Side-chain swaps in a minibinder against a Kingella protein

The target is the zonular occludens toxin domain-containing protein from Kingella sp. SNUBH-2017.

Target sequence: MISLITGLPGSGKTNLLVHELMTRDDLKNRPLFVDGIPDLKIPTMEIPEGESMMTWHKWAPNGAVFVIGKAQRIFPFRKYGDSPECINELSFHTHKGICIFVITEHPSLIDANLRAFVGEHRHMDKTMLGSIFGFSK

Starting minibinder: MRREFSRLFRALWKAAGDDPEAIAEANRLAQMYARYQSGIDVSDPEVKEAALEEIRASLRELLEKLRQ

Predicted structure:
Amino acid sequence: MISLITGLPGSGKTNLLVHELMTRDDLKNRPLFVDGIPDLKIPTMEIPEGESMMTWHKWAPNGAVFVIGKAQRIFPFRKYGDSPECINELSFHTHKGICIFVITEHPSLIDANLRAFVGEHRHMDKTMLGSIFGFSK
Amino acid sequence: MRREFSRLFRALWKAAGDDPEAIAEANRLAQMYARYQSGIDVSDPEVKEAALEEIRASLRELLEKLRQ
């Protein structure tokens, strides 16, 4: 499953991510790999030497949870050209129980084929986060 | 060293394949490793180092068992 979290800087995207990781039973006891979120204060596994989020389809363990901060760094929108192999492989790896959190400011910044695999999208606004969930930054 | 742990976990996940008990044990060790390696909940560097040594031994033992 691909979970998309969007919002401007300071909107609470990282707080929502951490809240989901801490509270959702379906995310617990799974190896966690994170890229692109500096100073994240949760235990994570290291991406294997010689690999990256671009190659996740080659090394991802069954049941892995991936978090990709500022996802446009890796999977930018392309007006022309093919998506990376790892995005094309999404349709062939759904049986591995893999969950991917894609974090970006806006959906238009990321690869269109990646957007097509999004099963869950949450957009964060400072006002909505503070009033609805009780989180404040 | 983090490189050794990365190689051990990759080999372990490969050896576990689709065996749910092997996957669960490998992921339990991964969770323990992530906790101690990050240092977030561990204030004493000697405790961290000792825990990581035990985790490495457990990884090697499980890997050997799965390859039999």

Nothing here was measured in a lab: the structures and the effects of the swaps are all computer predictions.

Q: In the starting binder, Arg2 forms a salt bridge with target Glu46, Asn27 rests on target Pro31, and Ala34 meets target Pro43 and Thr44. What comes of changing arginine 2 to glutamate, asparagine 27 to serine and alanine 34 to threonine?

A: This candidate is predicted to be strongly deleterious, so the starting design remains the baseline. No reliable binding arrangement emerges. Repulsion between the new glutamate and target Glu46 is plausible, though the swaps cannot be judged separately.

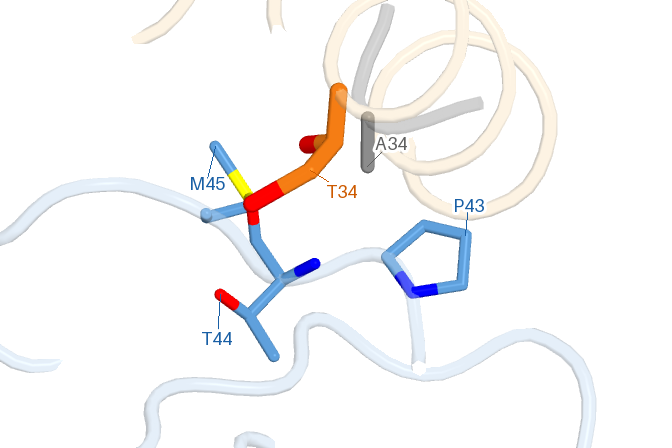
Alanine 34 to threonine beside target Pro43, Thr44 and Met45, with the old side chain gray, the new one orange and target residues blue. Dashes in these pictures mark polar contacts in a single prediction; some don't hold up in repeat predictions, and the text doesn't count them.

Q: Ser38, in the binder's second helix, lies against target Pro43. What does serine 38 to alanine do?

A: The swap is predicted to be neutral and is not kept. Alanine still touches target Pro43, although binder Ile40 loses contact with target Ile42. The serine hydroxyl seems to add little.

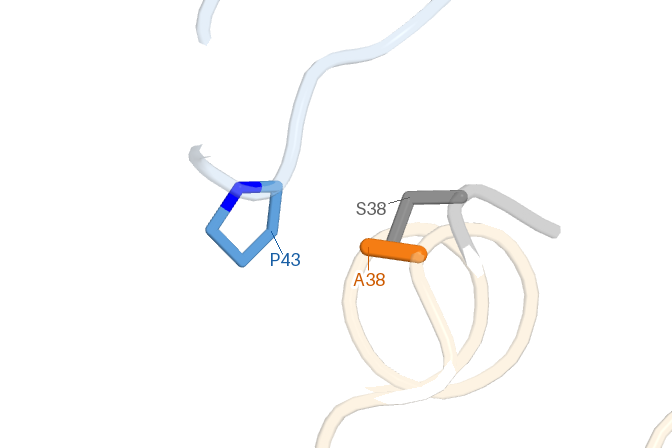
Serine 38 to alanine next to target Pro43.

Q: Arg10, in the binder's first helix, touches target Pro48 and pairs with target Glu51, while Ile23 in its second helix meets target Asn62. How do arginine 10 to phenylalanine and isoleucine 23 to arginine fare?

A: Together they are predicted to be strongly deleterious, and the baseline stands. The binder cannot be placed with confidence. The lost salt bridge or the long, charged side chain at position 23 could be responsible, but this pair alone cannot say which.

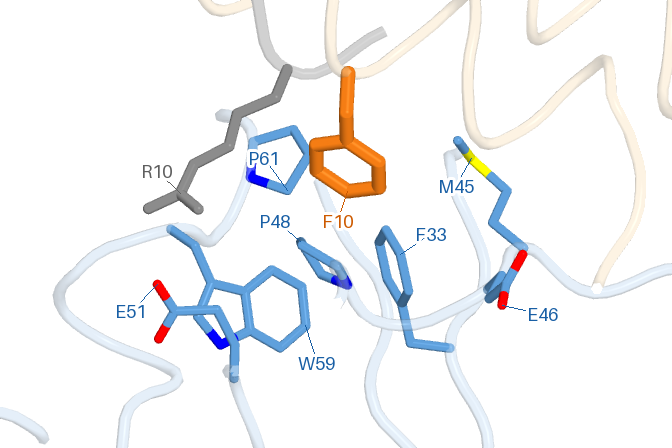
Arginine 10 to phenylalanine among target Phe33, Pro48, Glu51 and Trp59.

Q: Binder Tyr33, in the second helix, lies over target Met45 and Glu46 and hydrogen bonds to the latter. What about tyrosine 33 to histidine?

A: The swap is predicted to be strongly deleterious and is dropped. It yields no dependable complex. Histidine's smaller, more polar ring may be a poor cover for the target's nonpolar Met45.

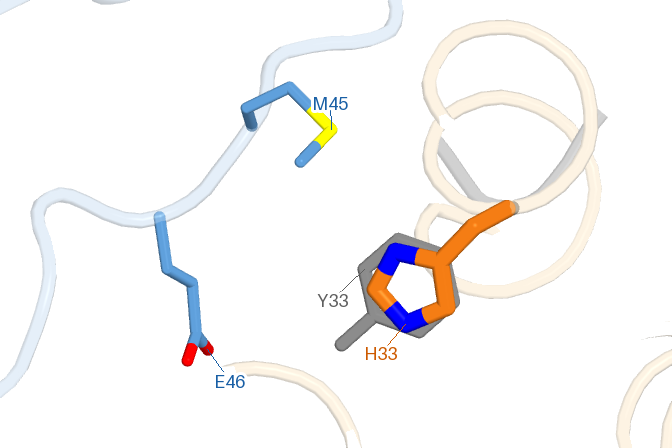
Tyrosine 33 to histidine near target Met45 and Glu46.

Q: Binder Arg10 contacts target Pro48 and Glu51, and binder Ala34 contacts target Pro43 and Thr44. What happens with arginine 10 to phenylalanine plus alanine 34 to methionine?

A: This candidate is predicted to be beneficial and becomes the baseline. Binder Phe10 gives up the salt bridge but settles against target Phe33, Pro48 and Trp59. Binder Met34 keeps alanine's partners and also reaches target Pro31, Leu32 and Met45. Binder Ala30 eases off target Met45, and binder Tyr33 keeps only its hydrogen bond with target Glu46 while staying against Met45. Broader nonpolar packing probably outweighs the losses, though neither swap earns the credit alone. Phenylalanine evidently can fit, which casts suspicion on the earlier arginine at position 23.

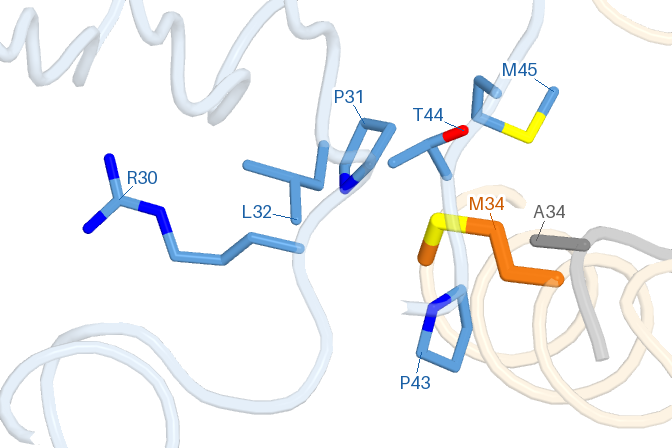
Alanine 34 to methionine among target Pro31, Leu32, Pro43, Thr44 and Met45.

Q: Binder Asn27 now touches target Pro31 and hydrogen bonds to the backbone of target Asn62, while binder Met34 and Ser38 share target Pro43. What follows from asparagine 27 to tyrosine, methionine 34 to alanine and serine 38 to tyrosine?

A: The combination is predicted to be strongly deleterious and is set aside. With no trustworthy structure, one can only infer that it removes methionine's reach while adding bulky rings where there may be little room.

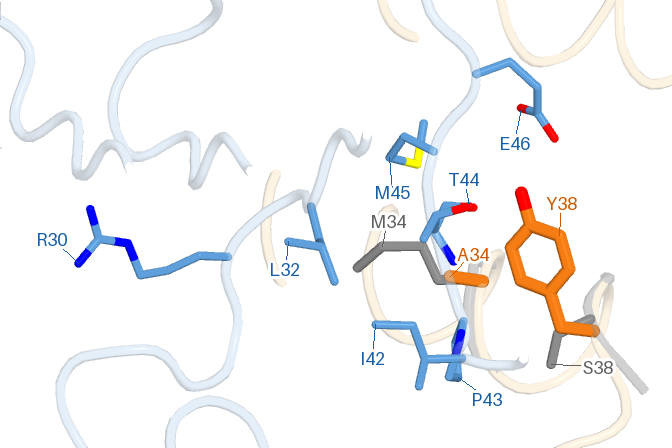
Methionine 34 to alanine and serine 38 to tyrosine, laid onto the baseline's pose near target Pro43, Thr44 and Met45.

Q: Binder Phe10 sits against target Phe33, Pro48 and Trp59, and binder Asn27 links target Pro31 and Asn62. How does the design respond to phenylalanine 10 to valine with asparagine 27 to tryptophan?

A: The effect is predicted to be strongly deleterious, so the baseline holds. The binder's placement becomes uncertain. Valine may be too short for the aromatic patch, and tryptophan is unlikely to reproduce asparagine's compact hydrogen bond.

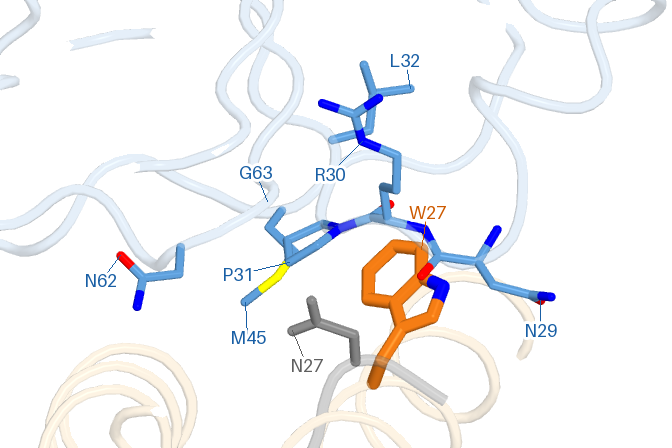
Asparagine 27 to tryptophan near target Pro31, Asn62 and Gly63.

Q: Binder Arg3 forms a salt bridge with target Glu49, binder Met34 spans target Pro31, Leu32 and Pro43 through Met45, and binder Arg35 grazes target Pro43. What about arginine 3 to lysine, methionine 34 to phenylalanine and arginine 35 to leucine?

A: These swaps are predicted to be strongly deleterious as a group, and none is kept. No convincing complex forms. Lysine preserves the charge and position 35 is peripheral, so a rigid ring replacing flexible methionine is the likeliest cause.

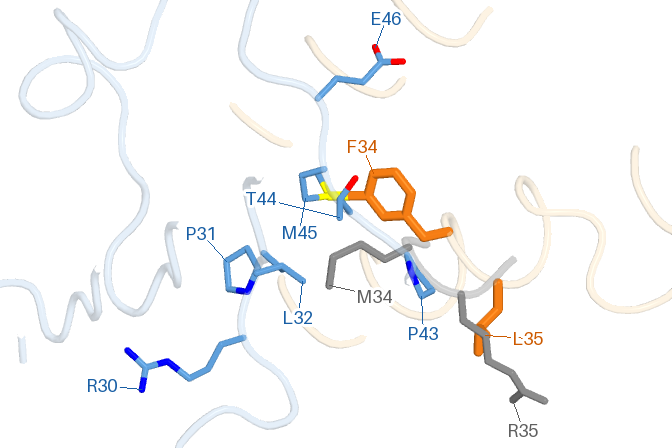
Methionine 34 to phenylalanine and arginine 35 to leucine facing target Pro31, Pro43 and Met45.

Q: Ile40, in a binder loop, leans on target Ile42 and Pro43. What is the effect of isoleucine 40 to arginine?

A: It is predicted to be deleterious, so isoleucine stays. Arginine retains target Pro43 and hydrogen bonds to the backbone of target Lys41, but leaves target Ile42, and binder Trp13 loses target Met45. The polar bond apparently does not repay the lost nonpolar packing.

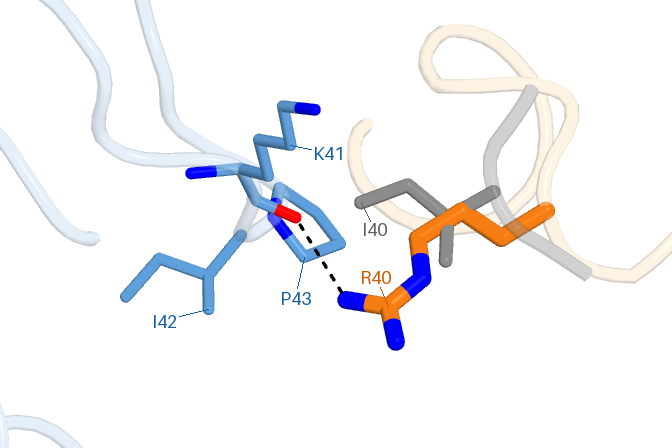
Isoleucine 40 to arginine beside target Lys41, Ile42 and Pro43.

Q: Binder Phe10 covers target Phe33, Pro48 and Trp59, binder Tyr33 engages target Met45 and Glu46, and binder Arg35 brushes target Pro43. How do phenylalanine 10 to glutamine, tyrosine 33 to glutamine and arginine 35 to glutamine fare?

A: The candidate is predicted to be deleterious and is not adopted. Binder Gln10 touches target Pro48 and hydrogen bonds to the backbone of target Trp59, but the aromatic packing is gone, and binder Gln33 hardly reaches target Met45. Binder Gln35 and Ala30 close in on target Pro43 and Met45, respectively, which seems too little to replace the rings.

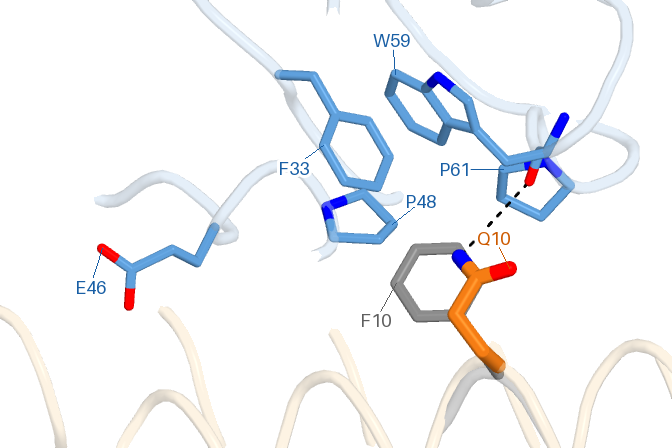
Phenylalanine 10 to glutamine among target Phe33, Pro48, Trp59 and Pro61.

Q: In the binder's second helix, Gln31 touches target Asn29, and Met34 fills the space between target Pro31 and Pro43. What comes of glutamine 31 to glutamate with methionine 34 to glycine?

A: The pair is predicted to be strongly deleterious, leaving the baseline unchanged. No clear binding mode remains. Glycine removes the side chain and tends to loosen helices, a likely explanation, although the added negative charge may contribute.

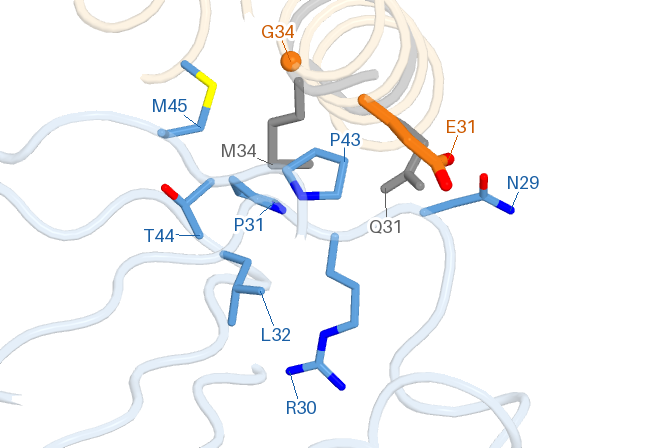
Methionine 34 to glycine and glutamine 31 to glutamate near target Asn29, Pro31, Pro43 and Met45.

Q: Binder Arg2 pairs with target Glu46, binder Phe9 rests on target Met45, and binder Ala30 skims target Pro31 and Met45. What happens with arginine 2 to glutamate, phenylalanine 9 to arginine and alanine 30 to arginine?

A: Predicted to be strongly deleterious, this candidate is discarded. Its contacts cannot be read reliably, but it probably forces positive charges against the target's nonpolar Met45 while turning a salt bridge into a repulsion.

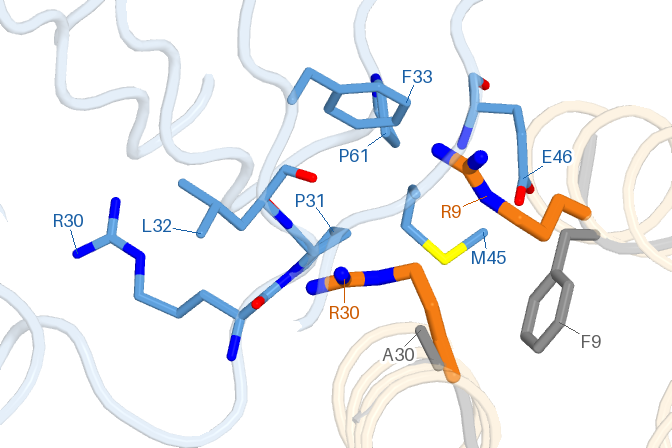
Alanine 30 to arginine and phenylalanine 9 to arginine, laid onto the baseline's pose around target Pro31, Phe33 and Met45.

Q: Binder Ile23 meets target Asn62, and binder Met34 reaches target Pro31, Leu32 and Pro43 through Met45. What do isoleucine 23 to glutamine and methionine 34 to leucine do?

A: They are predicted to be strongly deleterious together, and the baseline stays. The binder finds no well-defined position. Leucine is nonpolar, but its branched shape may not fit where methionine does; a polar residue at position 23 could also be the cause.

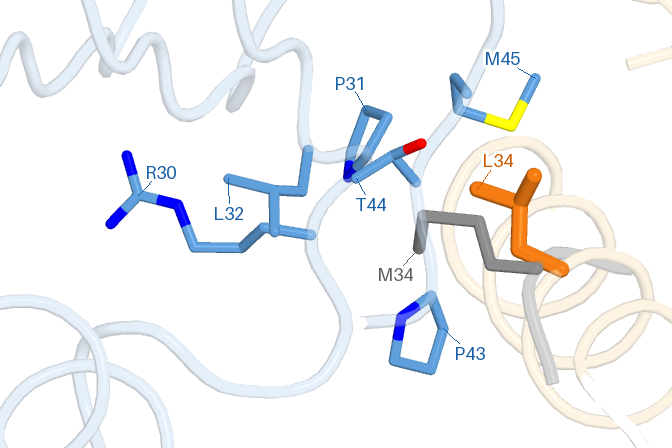
Methionine 34 to leucine, laid onto the baseline's pose beside target Pro31, Leu32, Pro43 and Met45.

Q: Binder Ser6, in the first helix, only grazes target Pro48, binder Ile23 touches target Asn62, and binder Ala26 has no consistent target partner. What about serine 6 to arginine, isoleucine 23 to valine and alanine 26 to isoleucine?

A: The set is predicted to be beneficial, and all three swaps enter the baseline. Binder Arg6 forms salt bridges with target Glu46 and Glu49, binder Val23 keeps target Asn62, and binder Ile26 still has no steady partner. Binder Asp18 gains a hydrogen bond to target Asn62, and binder Gln31 to the backbone of target Asn29, while binder Tyr33 loses its bond to target Glu46. Charge pairing is an appealing explanation, but the arginine is not tested alone.

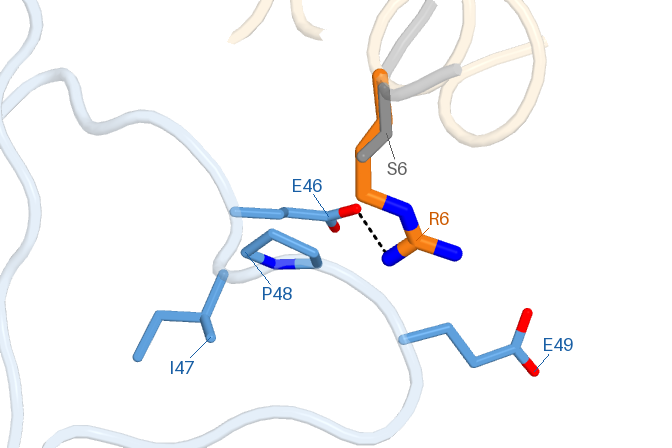
Serine 6 to arginine beside target Glu46, Pro48 and Glu49.

Q: Binder Phe10 touches target Phe33, Pro48, Trp59 and Pro61; binder Trp13 also meets Pro61 and shares target Pro31 and Met45 with binder Met34. What follows from phenylalanine 10 to leucine, tryptophan 13 to isoleucine and methionine 34 to leucine?

A: This change is predicted to be strongly deleterious and is not carried forward. No credible arrangement appears. Since every replacement is nonpolar, size and shape probably matter here as well as hydrophobicity.

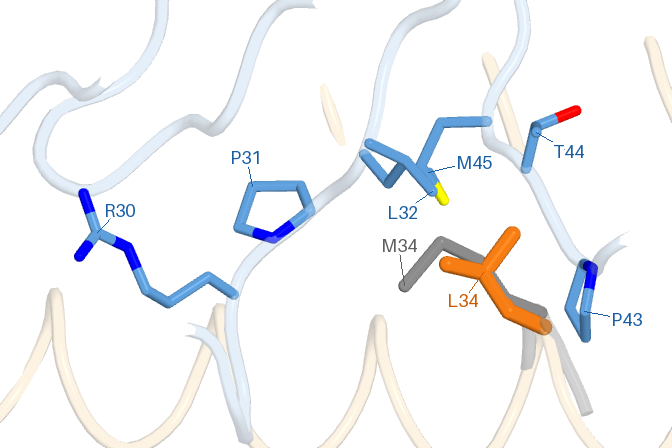
Methionine 34 to leucine, laid onto the baseline's pose among target Pro31, Pro43, Thr44 and Met45.

Q: Binder Tyr33 now contacts only target Met45. How does tyrosine 33 to serine fare?

A: The swap is predicted to be deleterious, so tyrosine remains. Serine makes no lasting target contact, binder Gly17 loses its backbone hydrogen bond to target Asn62, and binder Ile40 leaves target Ile42. Serine is presumably too short to cover the target's methionine.

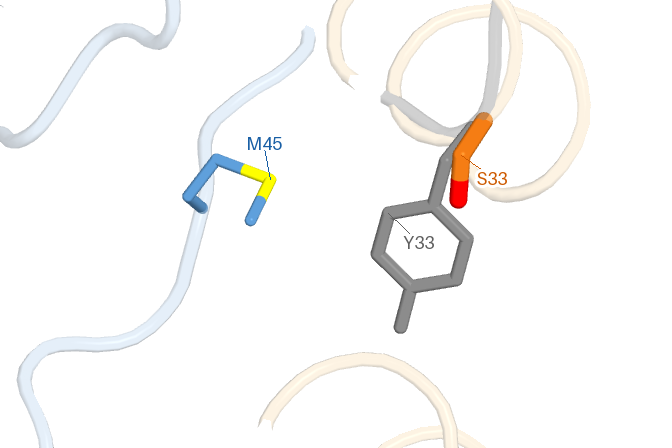
Tyrosine 33 to serine beside target Met45.

Q: Binder Gln31 lies against target Asn29 and hydrogen bonds to its backbone. What does glutamine 31 to valine do?

A: It is predicted to be beneficial and joins the baseline. Valine gives up the hydrogen bond but nestles against target Asn29 and Arg30. Binder Ala30 now presses on target Pro31 and Met45, and binder Arg6 on target Pro48, although binder Gly17 loses its bond to target Asn62. The shorter side chain may let the helix sit more snugly.

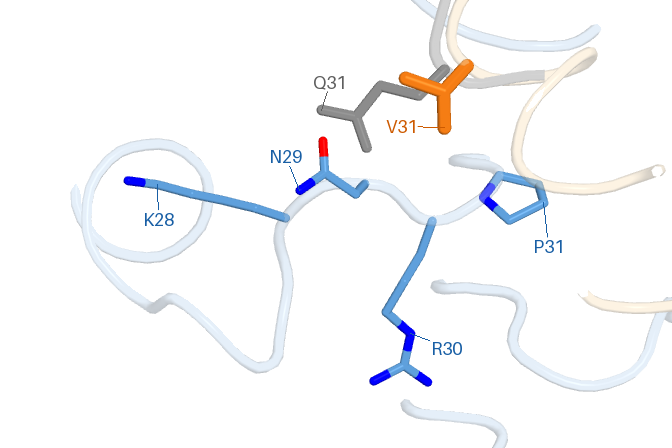
Glutamine 31 to valine near target Asn29, Arg30 and Pro31.

Q: Binder Tyr33 still rests on target Met45. What is the effect of tyrosine 33 to phenylalanine?

A: This swap is predicted to be neutral, and the baseline keeps tyrosine. Phenylalanine makes the same contact, suggesting that the six-membered ring matters here and the hydroxyl is dispensable.

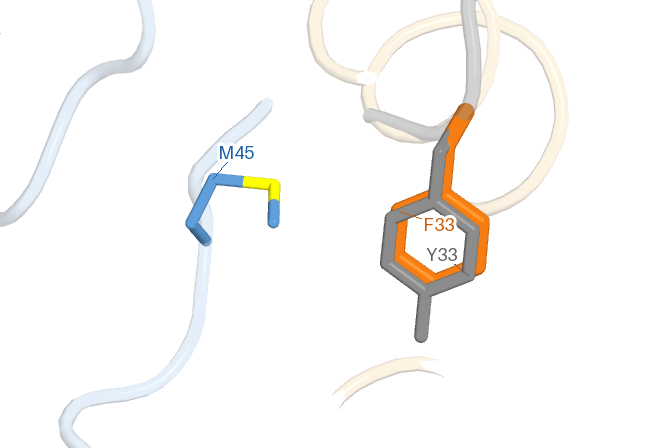
Tyrosine 33 to phenylalanine beside target Met45.

The best design carries serine 6 to arginine, arginine 10 to phenylalanine, isoleucine 23 to valine, alanine 26 to isoleucine, glutamine 31 to valine and alanine 34 to methionine. It is predicted to be far better than the start, with a confidently modelled interface.

Final minibinder: MRREFRRLFFALWKAAGDDPEAVAEINRLAVMYMRYQSGIDVSDPEVKEAALEEIRASLRELLEKLRQ

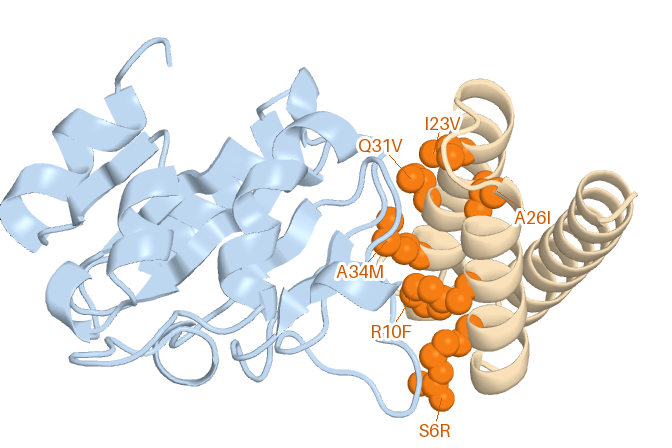
The whole final complex, with the target pale blue, the binder pale orange and the side chains that differ from the start as orange spheres.

Against this target, the predictions favor a closely fitted nonpolar core. Binder Phe10 and Trp13 together cover target Pro31, Phe33, Pro48, Trp59 and Pro61, while binder Phe9 and a tyrosine or phenylalanine at position 33 lie on target Met45. Binder Met34 bridges target Pro31 and Pro43; every candidate replacing it fares far worse, though always with other swaps present. Compact side chains suit binder positions 23, 30, 31 and 38, and isoleucine suits position 40.

Around that core, the predictions favor binder arginines at 2 and 6 facing the target's acidic Glu46 and Glu49, with binder Asp18 and Asn27 hydrogen bonding to target Asn62. They argue against histidine or serine at binder position 33 and arginine at 40. On the weaker evidence of combined swaps, they also discourage negative charge at 2, arginine at 9 or 30, long polar residues at 23, bulky rings at 27, and trading the aromatic rings at 10 and 13 for smaller side chains.